Side-chain swaps in a minibinder against FlhD

The target is the flagellar transcriptional regulator FlhD from Cupriavidus necator.

Target sequence: MESSEVLQEIREVNLAYLLLAQRLVRENQVEAMFRLGVSKEIADILAKLTSAQLVKLAASNMVLCRFRFDDHALLSTLTHTAKSHDMQQIHAAILLARQPVESLN

Starting binder: QYYLKIFQGMTPAELSKLIQEAADEMGKFDPEMRKVLIKAHEEAVEAADTEQELKAGLIQILMEAIGFAIRQGWNSKEIMDKALAKVQ

Backbone model:
């Protein structure tokens, strides 16, 4: 019923996640480890899994990927809005902060 | 936890410079990691529509960099403290 549909949706999410994860670790392992938040040991395993093994791993009753932040404060900042012209000033400040100091004298 | 509070008190410009300094420090251990952090920084700047979104994205990059260093067995505290010293 309703719980069976949720389990099917979880498996679909897990498979999509694992396929992406495997592709990322095969393309650039260091970047994949950063983006996925996984160790080199896990990245090595993900790179070697067969399609059958991915499907078996995806068949879990738990969503395999996790939120990176447990603290709601950082997540809640994503719902706040600032006026668009403020972003231009912020971008300019970022660019100036990245320039050599002598050019800013 | 400790670094999160520090980052939350910083401006986006300060956070952006901190990412640059952290990328340089981590690049001493793995040059590819410098490229990854710079790319992630540029992506976060481009994706943000508000100051709050930008700040959150930049803090996320720094927290993930700390986690990466820990998983690599690098001294994440030394890396981050050195980077912070150059921003302040």
């Amino acid at each position: 019923m309703e719980s069976s549909e949720v389990l099917q949706e979880i498996r679909e999410v897990n498979l999509a996640y694992l396929l992406l994860a495997q592709r990322l670790v095969r393309e650039n392992q260091v970047e994949a480890m950063f983006r996925l938040g996984v160790s080199k040991e896990i990245a090595d395993i993900l790179a070697k899994l067969t399609s059958a093994q991915l499907v078996k791993l995806a068949a879990s009753n738990m969503v395999l990927c996790r939120f990176r932040f447990d603290d709601h404060a950082l997540l809640s900042t994503l719902t706040h809005t600032a006026k668009s012209h403020d972003m231009q000033q912020i971008h300019a400040a970022i660019l100036l902060a990245r320039q050599p100091v002598e050019s800013l004298n | 936890q400790y670094y999160l509070k520090i980052f939350q008190g910083m401006t986006p410009a300060e956070l952006s410079k901190l990412i640059q300094e952290a990328a340089d420090e981590m690049g001493k251990f793995d040059p590819e990691m410098r490229k990854v952090l710079i790319k992630a920084h540029e992506e976060a700047v481009e994706a943000a529509d508000t100051e709050q979104e930008l700040k959150a994205g930049l803090i996320q990059i720094l927290m993930e960099a700390i986690g990466f260093a820990i998983r690599q067995g690098w001294n994440s505290k030394e890396i981050m403290d050195k980077a912070l010293a150059k921003v302040q």

All structures here are computed, so every effect on binding is a prediction, not a measurement.

The first design swaps alanine 40 to valine in the binder's third helix, where the alanine just grazes FlhD's Phe34. It ranks about level with the start, which remains the working design. Valine makes fuller contact with the ring, but binder contacts with target Leu74 and Val30 are lost elsewhere, perhaps offsetting that.

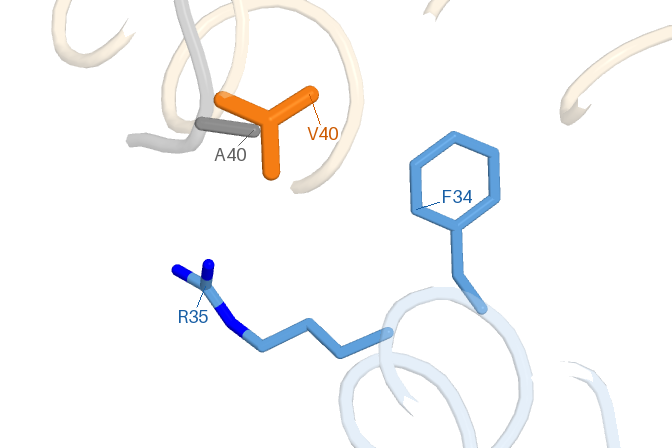
Alanine 40 to valine near target Phe34 and Arg35, with the old side chain gray, the new one orange and target residues blue. Dashes in these pictures mark polar contacts in a single prediction; a bond that most other predictions lack is treated as absent in the text.

Binder Thr50 lies in a loop, against target Ala82. Swapping threonine 50 to serine leaves predicted binding about the same, and threonine stays. Serine only brushes target Ser84 and Met87, though a new backbone hydrogen bond from binder Asp49 to that Ser84 may compensate.

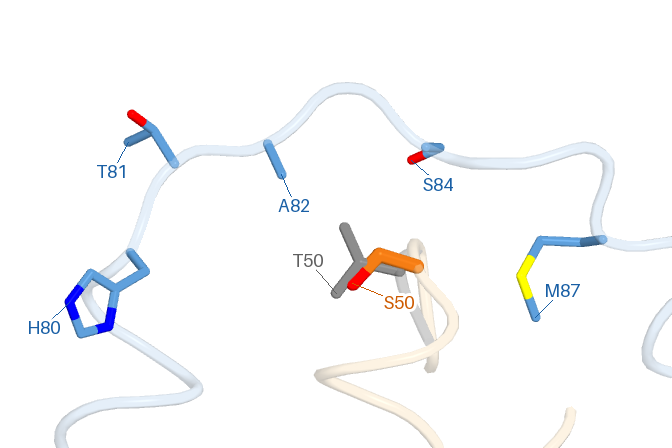
Threonine 50 to serine, with target Ala82, Ser84 and Met87.

In the first helix, glutamine 8 to leucine replaces a residue with no consistent target contact. This is predicted to strengthen binding and becomes the working design. Leucine makes only glancing contact with target Ala73, too little to explain the gain; it might help stabilize the binder's own helix.

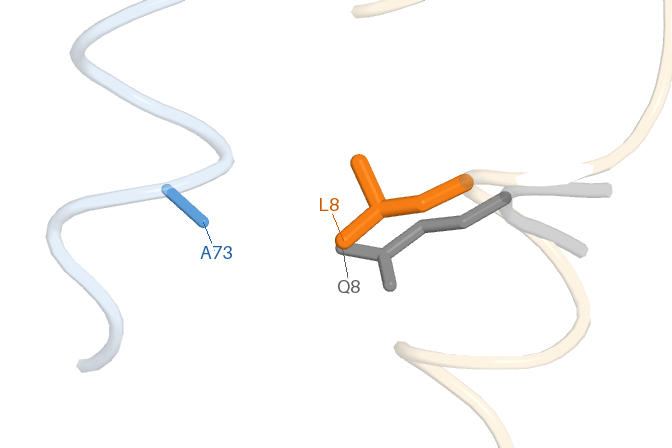
Glutamine 8 to leucine beside target Ala73.

The next design combines glutamate 43 to glutamine in the third helix with alanine 65 to methionine and arginine 71 to phenylalanine in the fourth. Glu43 forms a salt bridge with target Arg35, Ala65 skims target Phe34, and Arg71 lies against target Gly37 and Val38, hydrogen bonding to the latter's backbone. The combination ranks far worse and is dropped. The binder can no longer be placed reliably. Lost polar contacts or crowding near target Phe34 could be responsible, but no single swap can be blamed.

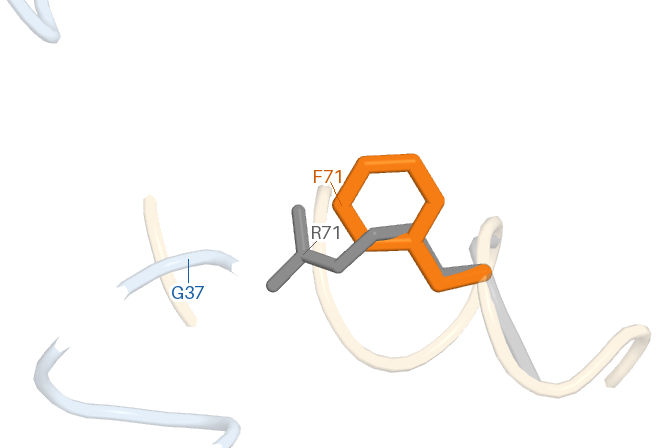
Arginine 71 to phenylalanine near target Gly37, with the old binder overlaid on the new pose.

Methionine 33 to isoleucine changes a third-helix residue resting on target Val30 and Phe34. The result is a better predicted binder, and the swap is carried forward. Isoleucine touches the same two residues, so the contacts offer no explanation, though a less flexible side chain may cost less to fix against this hydrophobic patch.

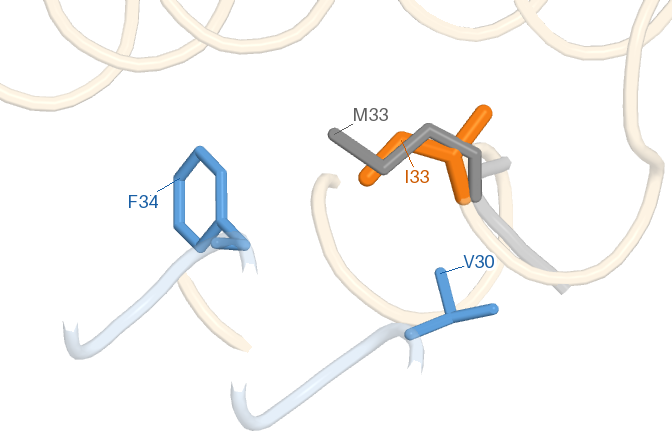
Methionine 33 to isoleucine beside target Val30 and Phe34.

One turn along, valine 36 to lysine alters a contact with target Glu31 and Phe34. It is predicted to weaken binding greatly, so valine stays. No dependable binding arrangement emerges. Although lysine could in principle pair with the glutamate, a compact nonpolar group beside the aromatic ring probably matters more.

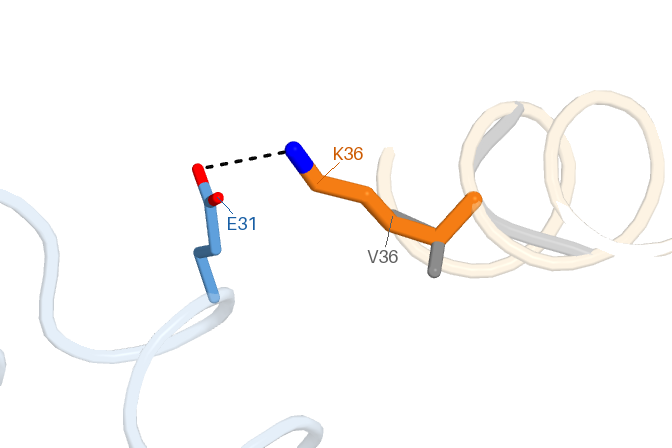
Valine 36 to lysine near target Glu31, with the old binder overlaid on the new pose.

On the same helix, binder Glu42 forms a salt bridge with target Arg98. With glutamate 42 to glutamine, the ranking hardly moves and the working design is unchanged. Glutamine finds no steady partner, suggesting that the bridge contributes little or that new contacts elsewhere, with target Ala97 and Gln99, make up for it.

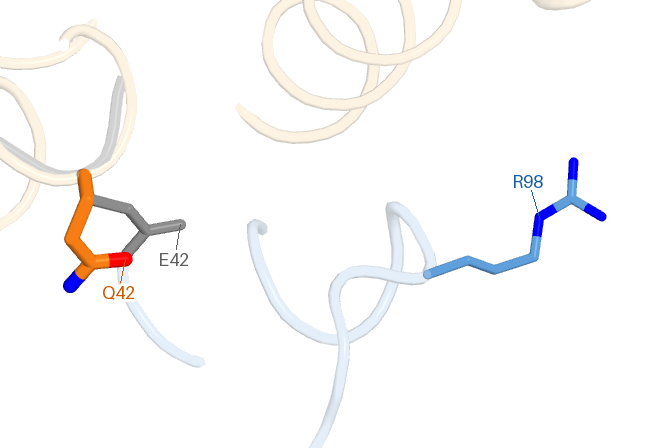
Glutamate 42 to glutamine beside target Arg98.

Glutamate 51 to isoleucine replaces a fourth-helix residue that leans on target Ile90. Predicted binding is much the same, and the swap is left out. The binder shifts, with isoleucine reaching target Asp86 and Gln89 as well as Ile90. Both added partners are polar, which may limit the reward for a hydrophobic side chain.

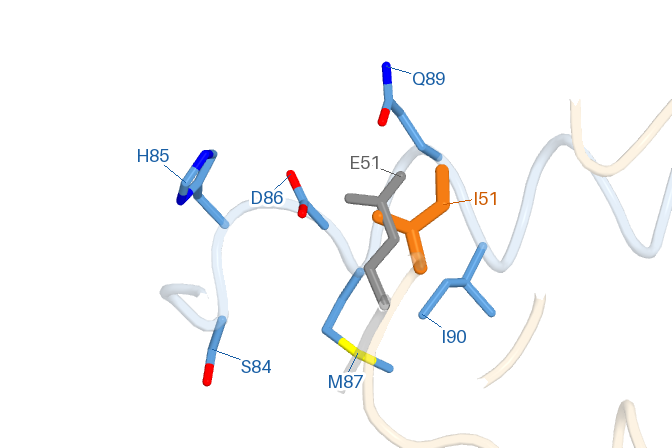
Glutamate 51 to isoleucine among target Asp86, Gln89 and Ile90.

Another design joins arginine 34 to tyrosine and histidine 41 to tryptophan, in the third helix, with glutamate 64 to valine in the fourth. Binder Arg34 grazes target Val101, His41 hydrogen bonds to target Arg98, and Glu64 touches target Phe34 while forming a salt bridge with target Arg68. This is a far poorer predicted binder and is discarded. Its position on FlhD is uncertain. The missing salt bridge and the bulky new rings are all plausible causes.

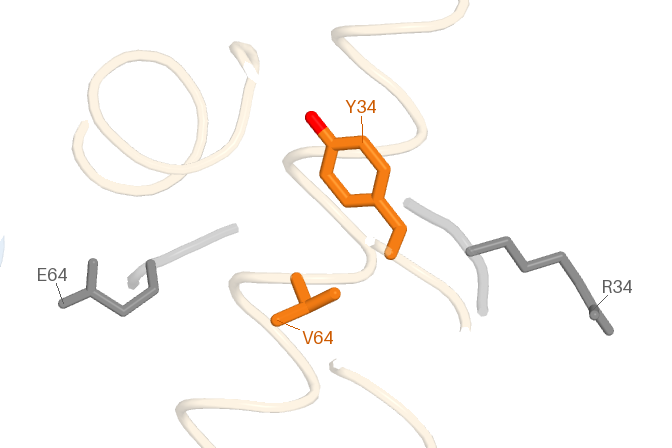
Glutamate 64 to valine and arginine 34 to tyrosine, with the old binder overlaid on the new pose.

Glutamate 64 to aspartate shortens that same acid beside target Phe34 and Arg68. The design ranks about equal, so glutamate remains. Aspartate keeps both the ring contact and the salt bridge, which suggests that exact length is unimportant here.

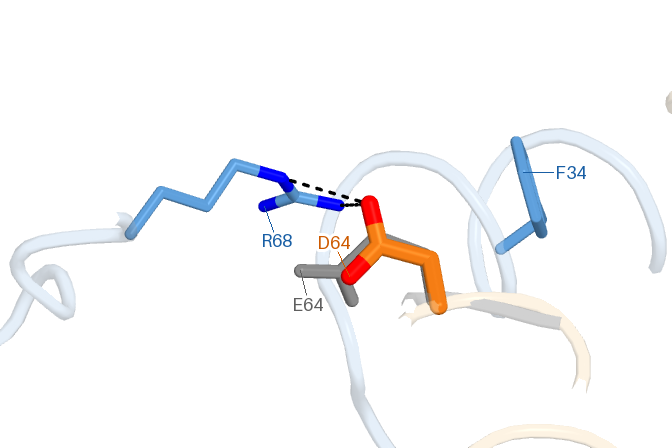
Glutamate 64 to aspartate with target Phe34 and Arg68.

Next come glutamine 1 to serine at the binder's tip, alanine 13 to glutamate in the second helix, and glutamine 52 to glutamate in the fourth. Ala13 sits against target Ala93, while Gln1 lightly contacts target Asp71 and Gln52 brushes target Thr77, Leu78 and Thr81. Together the swaps are predicted to weaken binding sharply, and none is kept. There is no trustworthy pose to inspect, but a larger, charged group may fit badly where two alanines met.

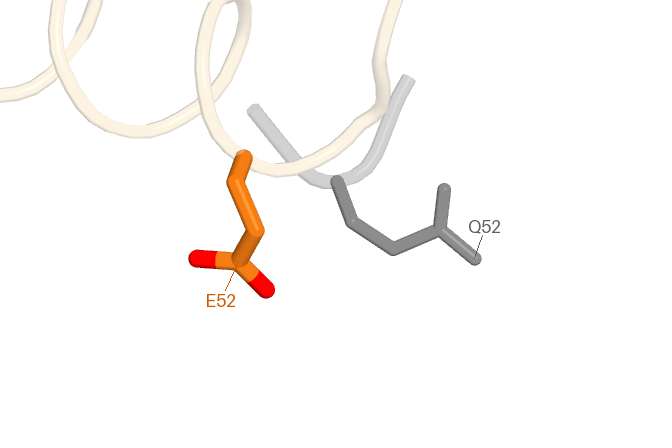
Glutamine 52 to glutamate, with the old binder overlaid on the new pose.

Glutamine 52 to glutamate is then made alone, at its light contact with target Thr77, Leu78 and Thr81. It ranks worse and is set aside. Glutamate settles against target His80, and the contacts don't explain the loss, though partly burying a charge could. The drop is smaller than with all three swaps, implying that position 1 or 13 also contributed there.

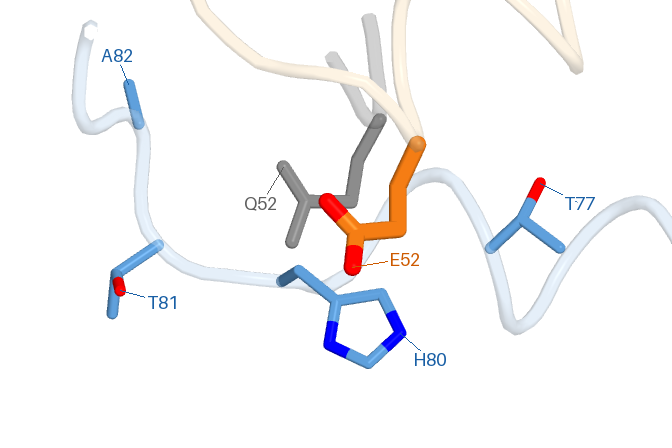
Glutamine 52 to glutamate near target Thr77, His80 and Thr81.

The following design makes two loop swaps, aspartate 30 to methionine and aspartate 49 to glutamate, along with alanine 40 to valine. The aspartates just reach target Val30 and Met87, respectively, and Ala40 now rests on target Phe34. It ranks slightly better and becomes the working design. Binder Met30 sits more fully against target Val30, Val40 keeps the ring contact, and Glu49 stays marginal, while Glu32 loses its hydrogen bond to target Asn28. Extra hydrophobic coverage may help, but the credit can't be assigned, and valine alone made little difference earlier.

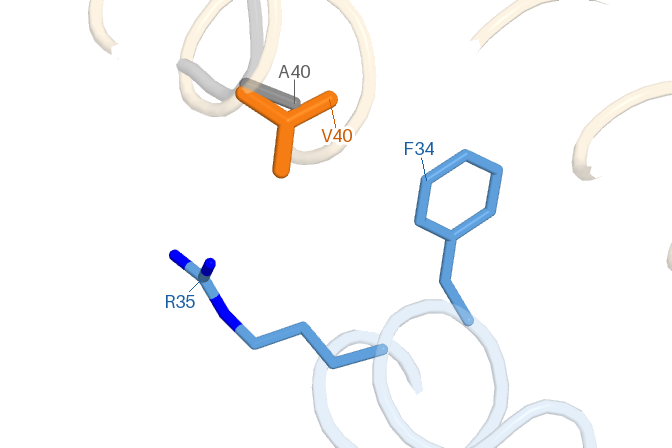
Alanine 40 to valine beside target Phe34 and Arg35.

On this background, threonine 50 to serine again changes the loop contact with target Ala82. Predicted binding holds about steady, and threonine is retained. Serine only skims target Ala82 and Met87, possibly balanced by new contacts elsewhere with target Ile94, Ala97 and Arg98.

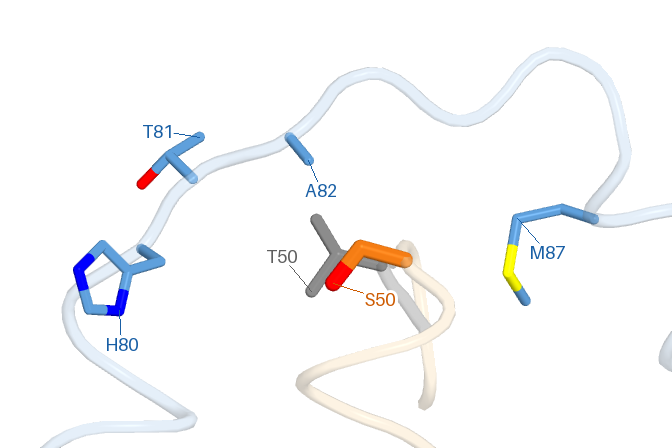
Threonine 50 to serine near target Ala82 and Met87.

Glutamate 64 to aspartate also recurs, at the contact with target Phe34 and Arg68. It is neither a better nor a poorer predicted binder and is not adopted. The ring contact and salt bridge survive again, consistent with either acid serving.

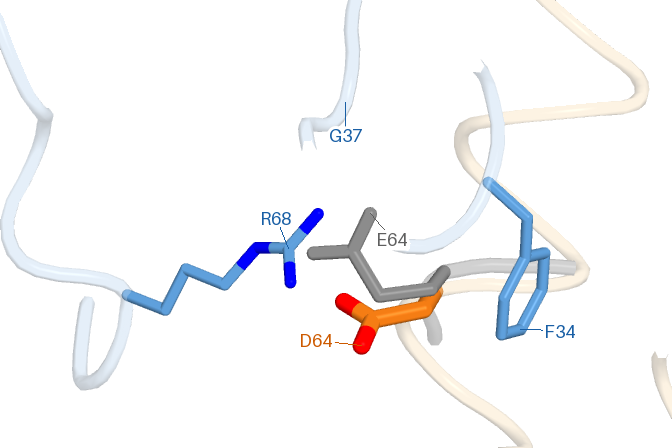
Glutamate 64 to aspartate with target Phe34, Gly37 and Arg68.

Histidine 41 to arginine comes with glutamate 49 to aspartate and threonine 50 to serine. His41 lies against target Arg98, Glu49 grazes target Met87, and Thr50 meets target Ala82. The ranking is essentially unchanged, so the working design stands. Arginine keeps the Arg98 contact but brings like charges together, and both loop residues only brush target Met87. Contacts gained with target His91 and Leu95 may offset those lost with target Ile90, Ala93 and Ile94.

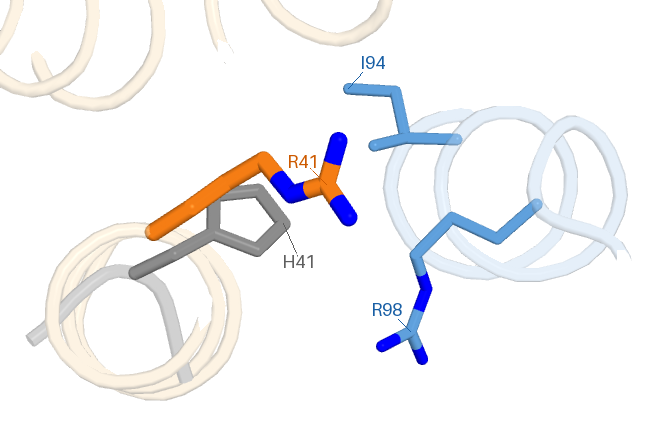
Histidine 41 to arginine near target Ile94 and Arg98.

The best design overall carries glutamine 8 to leucine, aspartate 30 to methionine, methionine 33 to isoleucine, alanine 40 to valine and aspartate 49 to glutamate. It ranks far better than the start, and its interface is predicted with moderate confidence.

Final binder: QYYLKIFLGMTPAELSKLIQEAADEMGKFMPEIRKVLIKVHEEAVEAAETEQELKAGLIQILMEAIGFAIRQGWNSKEIMDKALAKVQ

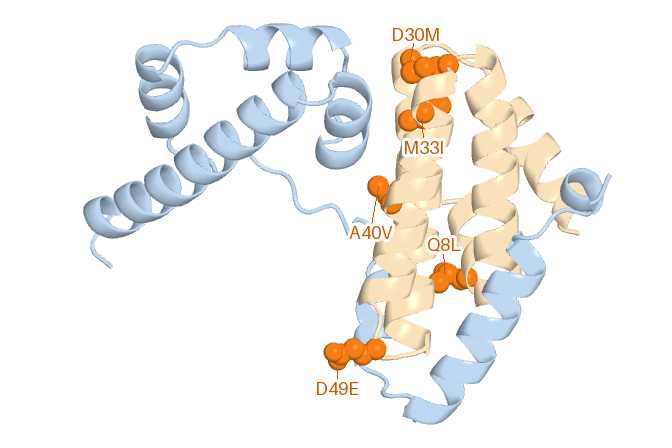
The final complex, with FlhD pale blue, the binder pale orange and side chains that differ from the start as orange spheres.

The predictions favor nonpolar coverage of FlhD's Val30 and Phe34, supplied by binder Met30, Ile33, Val36, Leu37, Val40 and Phe68. Binder Pro12, Ala13, Ser16, Val45 and Leu54 offer small or hydrophobic side chains to the target helix running from Met87 to Ile94. Leucine is also favored at binder position 8, despite little direct contact.

Acids at binder positions 43 and 64 pair with target Arg35 and Arg68 and look worth keeping, although each was removed only alongside other swaps. Either acid suits position 64, and binder positions 42, 49, 50 and 51 tolerate the swaps tried. The predictions argue against lysine at binder position 36 and glutamate at 52 and, less certainly, against charge at 13 or bulky hydrophobic replacements at 34, 41, 65 and 71.